Designing a nanobody against an Xcc1710-like domain

An aspartate in a loop of the target is surrounded by the starting nanobody's CDR2, which both packs against it and offers it backbone hydrogen bonds. The target is an Xcc1710-like domain-containing protein from Thiohalobacter, and the site also includes a helical phenylalanine, an arginine on a strand and several glutamates. Every structure here is computed, and every effect comes from comparing predicted interfaces rather than from measurement.

Target sequence: MHPGAAGDYLVSMHFAQDTNTGSYAIRGYGPGEIRINEDVYRESLIISATRLSTDWPPETMAELQLEHIDVLLGMEPEILVLGTGASLRFPQAAIMHRVQAAGVGLEVMDTAAACRTFAVLASEDRNVVAALMMI

Starting nanobody: EVQLVESGGGLVQPGGSLRLSCAASGRTSAILATGWFRQAPGQEREFVALIRWFKGSTDYSDSAKGRFTISRDNAKNTVYLQMNSLKPEDTGVYFCAADLGKGPRDAYWGQGTQVTVSS

Predicted structure:
Amino acid sequence: MHPGAAGDYLVSMHFAQDTNTGSYAIRGYGPGEIRINEDVYRESLIISATRLSTDWPPETMAELQLEHIDVLLGMEPEILVLGTGASLRFPQAAIMHRVQAAGVGLEVMDTAAACRTFAVLASEDRNVVAALMMI
Amino acid sequence: EVQLVESGGGLVQPGGSLRLSCAASGRTSAILATGWFRQAPGQEREFVALIRWFKGSTDYSDSAKGRFTISRDNAKNTVYLQMNSLKPEDTGVYFCAADLGKGPRDAYWGQGTQVTVSS
């Protein structure tokens, strides 16, 4: 049994916690922080136009595992942007293969570039998910 | 393609306890959070508690704080709601929901389990 439209809306609000009813936009970034809408975040995060979550554990590329990728793929993005922190680091081959097998475009870059890329793609209404480690 | 099955509901006296289970199957690797919601007759469904998959952070409604505890067993893909100090106003159908991060309409729901608190 599916809840009515109001029930679906309520579930999304509680799961996202910091979600307003508008879209998420990256407004700034710097060492150790990313500003999204009116709030500042200081830990790794997932962002799309409609979703923001800090329940994404890898703080460095060395910590990135397949399970962290699987939740991003479950969001069914057209484009997945991976911000690797202060400098560019490439993910392990297994991760690259998992994303390719899902048919998702993967863009790997340092987090400053990832923030700018996300802002552009989201402003063009592209289906983009970014997973961002802090600078 | 995620299925959720609740269990553990029943009849209990005020002050009693129950533990609800929500077992997930299917493509569970995409779940970001699992929550419990409840609905009394003639009322809208209301939030009770949630737990986030990776870091295990939790949120509770005001009515649940201090009495209910949400927990998880990732090996069994199961989330639990321990309900203590139950009151008649806790009566209702309890639903498990899984958030896969796709947007407002994409939560998966279980069928619900009845909890009745009465003497």

Numbering is sequential along each chain and follows no antibody scheme. Each variant is compared with its parent, the best design up to that point.

Asp99Asn, in CDR3, lowers predicted affinity. The aspartate lies against target Phe15 and forms a salt bridge with target Arg51. Asparagine still reaches both, but the salt bridge becomes a hydrogen bond, which suggests that the negative charge matters. Framework contacts with target Pro3 and Phe15 are also lost.

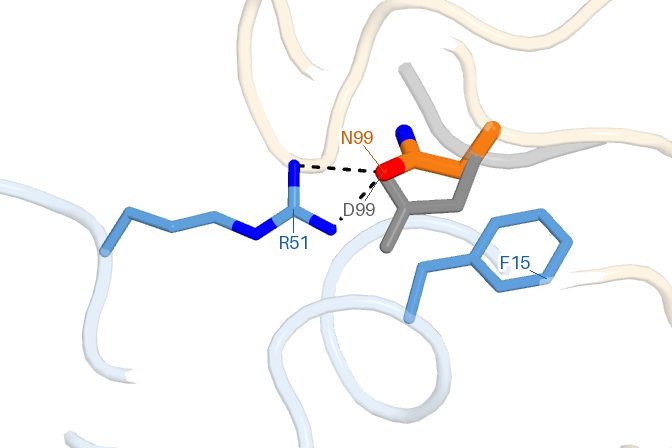
Asp99Asn, with the old side chain in gray, the new one in orange, and target residues Phe15 and Arg51 in blue. These views use one predicted model apiece and draw its polar contacts as dashes; the discussion ignores those that don't recur across predictions.

Lys55Met, in CDR2, gives a far poorer predicted binder. The lysine pairs with target Glu43 and hydrogen-bonds to the backbone of target Thr54, while its own backbone bonds to the target's loop aspartate, Asp55. The variant cannot be placed reliably, probably because methionine, though similar in length, lacks the charged tip.

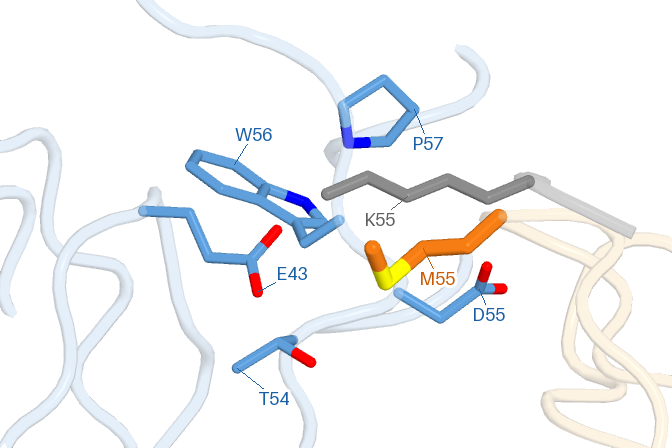
Lys55Met laid onto the parent's pose, near target Glu43, Thr54 and Asp55.

With Lys55Asn, predicted affinity is much lower, and again no dependable binding mode emerges. Asparagine can donate hydrogen bonds but is short and neutral, so polarity alone seems unable to replace lysine's reach and charge.

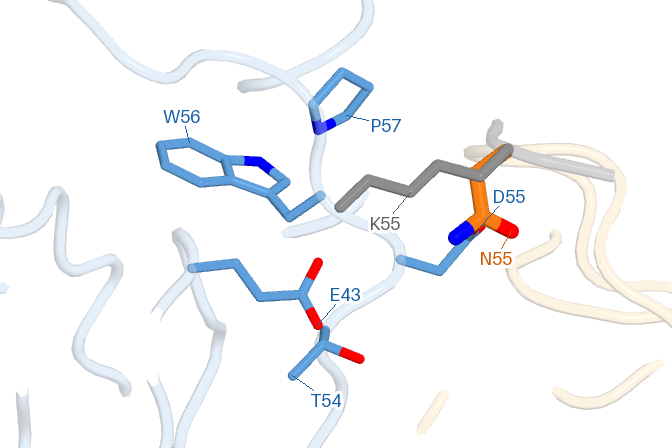
Lys55Asn laid onto the parent's pose, near target Glu43, Thr54 and Asp55.

Gly35Pro, in CDR1, is expected to hurt. Glycine only grazes target Phe15, whereas proline meets target Tyr9. The nanobody shifts, and its Ala33, Arg45 and Phe47 lose contact with target Phe15, Pro3 and His14, respectively. The original pose may have no room for the ring.

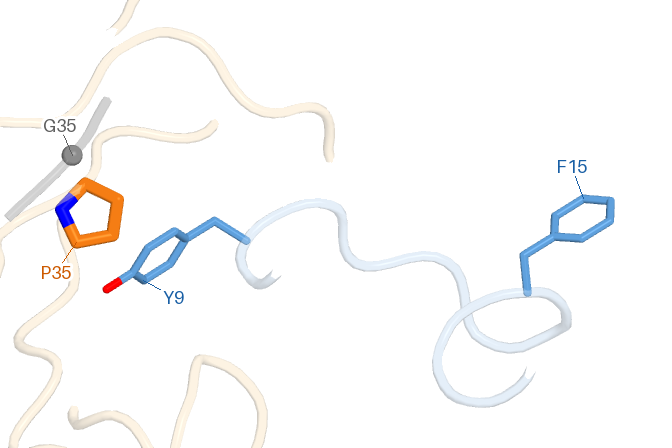
Gly35Pro with target Tyr9 and Phe15.

Ser29Lys, in CDR1, leaves predicted affinity about the same. Serine rests on target Asp70, while lysine only skims Asp70 and Val71 and forms no salt bridge. Elsewhere, contacts with target Phe15 and Ser12 drop away. A nearby opposite charge does not guarantee a pairing, and the parent keeps serine.

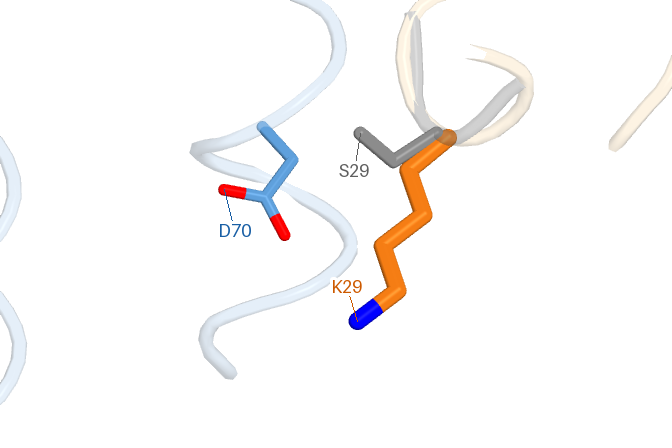
Ser29Lys beside target Asp70.

Leu100Glu, in CDR3, makes little difference to predicted affinity. Both side chains merely brush target Gly74 and Met75, which may explain the tolerance, although binder Phe37 and Ala97 lose contact with target Phe15. The starting design remains the parent.

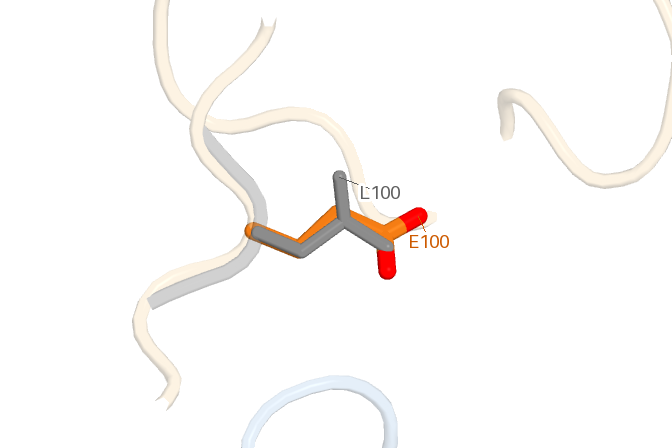
Leu100Glu, with no target residue close enough to be drawn.

With Ser57Arg, in CDR2, the modelled interface improves. Serine has no lasting contact, but arginine forms a salt bridge with target Glu43 and a hydrogen bond to target Thr54. Its length and charge appear to suit the patch already used by binder Lys55. Further contacts appear with target Asp8, Val11 and Phe15, and this variant becomes the parent.

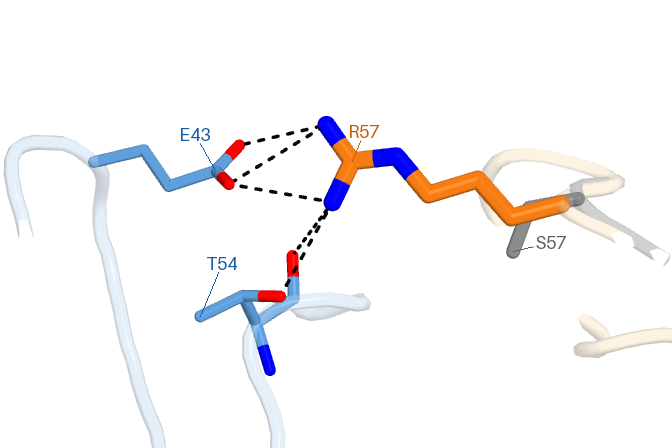
Ser57Arg with target Glu43 and Thr54.

Lys102Arg, in CDR3, gives a better predicted binder. Arginine keeps lysine's salt bridge with target Glu76, and adds packing against target Met75 and a hydrogen bond to the backbone of target Gly74. Since the charge is unchanged, the broader guanidinium group is the likely advantage. Binder Arg52 loses its hydrogen bond to target Phe15, but the substitution is carried forward.

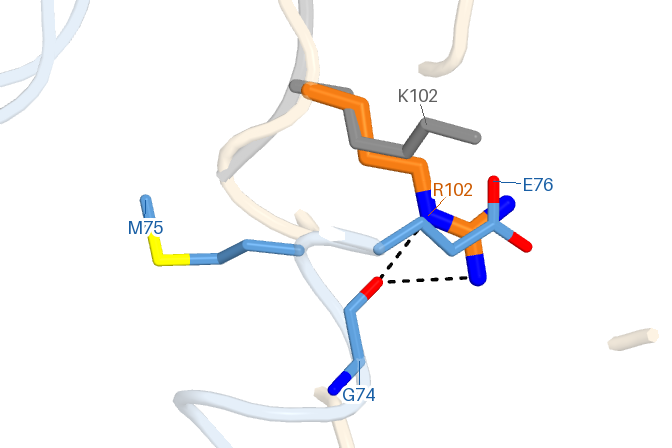
Lys102Arg with target Gly74, Met75 and Glu76.

With Arg57Tyr, the modelled interface deteriorates. Tyrosine hardly engages target Glu43 and Thr54, giving up arginine's salt bridge and hydrogen bonds. Binder Arg52 also comes close to the like-charged target Arg51. Taken with the serine comparison, this suggests that position 57 benefits from a long cation rather than from bulk alone.

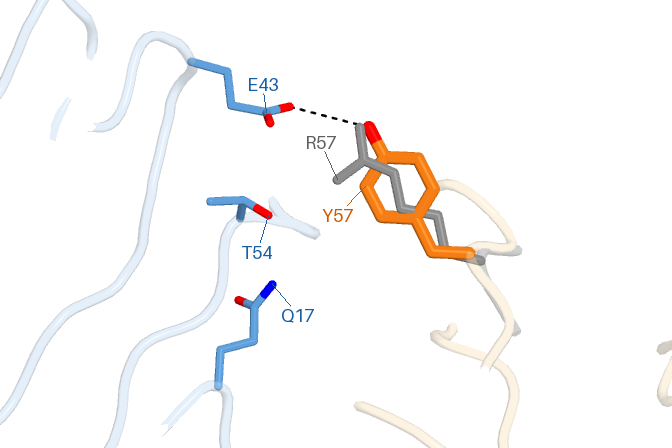
Arg57Tyr with target Gln17, Glu43 and Thr54.

Phe54Arg, in CDR2, is expected to hurt greatly. Phenylalanine nestles among target Asp55, Pro57, Glu67, His68 and Val71, with its backbone bonded to Asp55. The variant's placement is too uncertain to assign contacts. Despite the acids nearby, this spot apparently favors a flat, nonpolar ring over a positive charge.

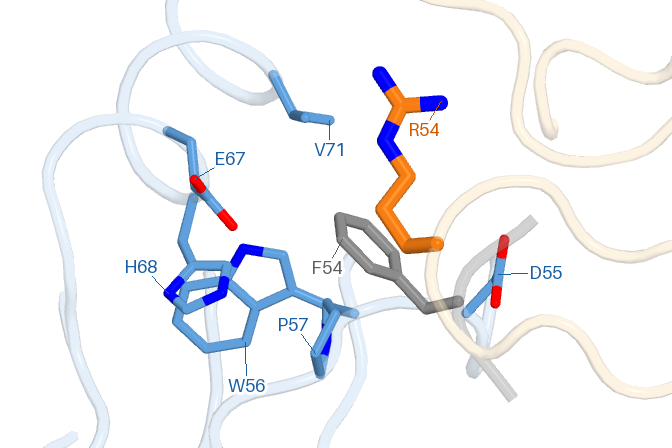
Phe54Arg among target Asp55, Pro57, Glu67, His68 and Val71.

Thr34Pro, in CDR1, lowers predicted affinity sharply. Threonine makes only glancing contact with target Phe15, and proline has no consistent partner. Binder Ala33 loses its packing against target Phe15, and binder Arg102 its hydrogen bond to target Gly74. The damage is plausibly indirect, since proline restricts the backbone and removes an amide hydrogen.

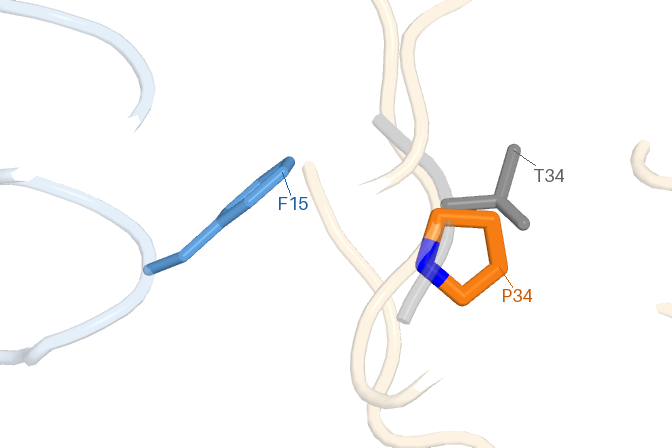
Thr34Pro near target Phe15.

Asp99Ser yields a much poorer predicted binder. Like asparagine, serine touches target Phe15 and hydrogen-bonds to target Arg51 without a salt bridge. Binder Arg102 also loses its bond to target Gly74, and new framework packing against target Leu10 and Phe15 does not compensate. Both neutral replacements point to a need for negative charge here.

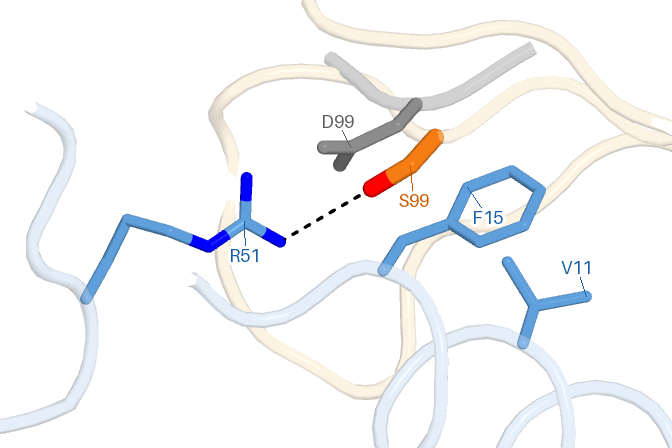
Asp99Ser with target Val11, Phe15 and Arg51.

Trp53Arg, in CDR2, raises predicted affinity. Either residue hydrogen-bonds to target Asp55 through its backbone, and the only new contact is between binder Leu32 and target Met75. The contacts do not clearly explain the gain, though a positive charge may suit this acidic neighborhood. This variant becomes the parent.

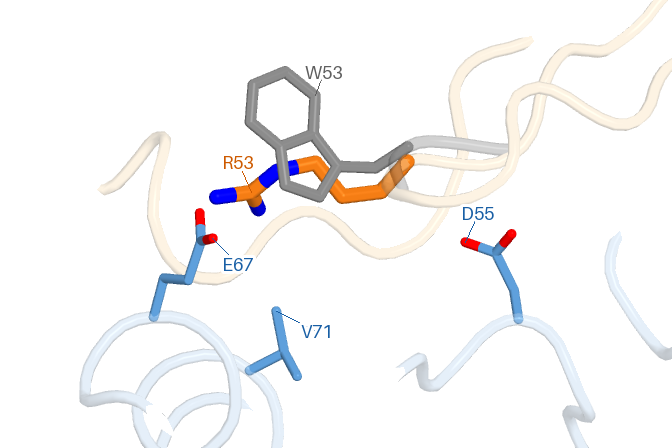
Trp53Arg with target Asp55, Glu67 and Val71.

Leu50Met, in CDR2, is expected neither to help nor to hurt. Leucine lies against target His14 and Phe15, whereas methionine meets target Met13, and binder Arg105 loses contact with target Asp8. One nonpolar arrangement seems to replace another, and leucine is retained.

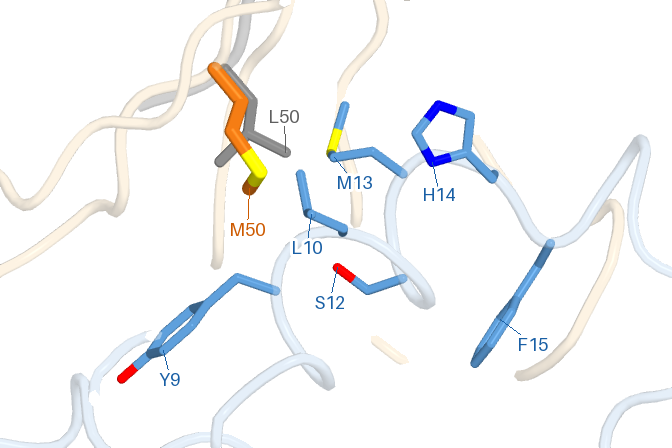
Leu50Met near target Met13, His14 and Phe15.

Pro104Arg, in CDR3, gives a comparable predicted binder. Proline sits at the fringe of target Asp8, Tyr9 and Ser12, and arginine finds no stable partner, so probably little is lost or gained. The substitution is not kept.

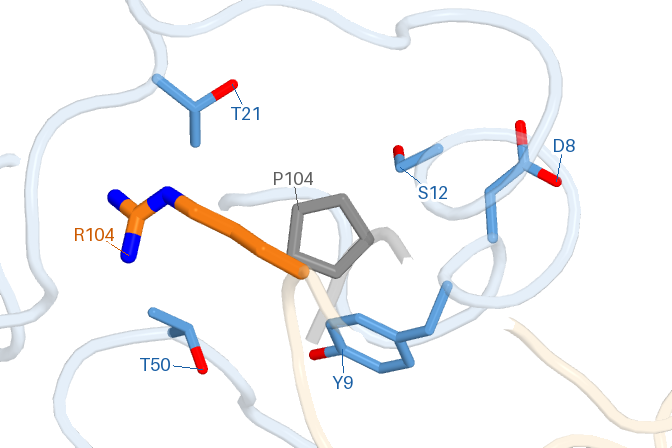
Pro104Arg near target Asp8, Tyr9 and Ser12.

The best design overall is Trp53Arg + Ser57Arg + Lys102Arg. It is a far better predicted binder than the starting nanobody, and its interface is modelled with confidence.

Final sequence: EVQLVESGGGLVQPGGSLRLSCAASGRTSAILATGWFRQAPGQEREFVALIRRFKGRTDYSDSAKGRFTISRDNAKNTVYLQMNSLKPEDTGVYFCAADLGRGPRDAYWGQGTQVTVSS

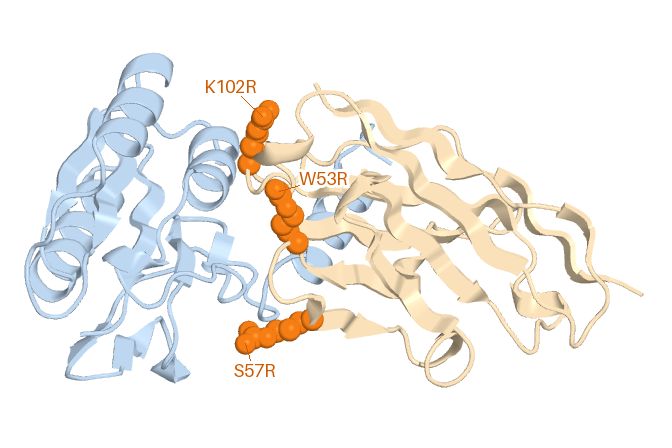
The whole final complex, with the target in pale blue, the binder in pale orange and the side chains changed from the start as orange spheres.

Against this target, the predictions favor a CDR2 whose backbone bonds to target Asp55, with an aromatic ring at binder position 54 packed among target Pro57, His68 and Val71. They favor long, positive side chains at binder positions 55 and 57, facing target Glu43, and arginine at 102, facing target Glu76. Arginine is also preferred at 53, for less certain reasons. Binder position 99 does best with a negative charge opposite target Arg51, while binder Ala33, Leu50 and Ala97 supply nonpolar contact around target Phe15.

The predictions argue against removing the charges at binder positions 55, 57 and 99, putting arginine at 54, or introducing proline at 34 or 35. Adding a charge at positions 29, 100 or 104, where it finds no firm partner, is expected to bring little benefit.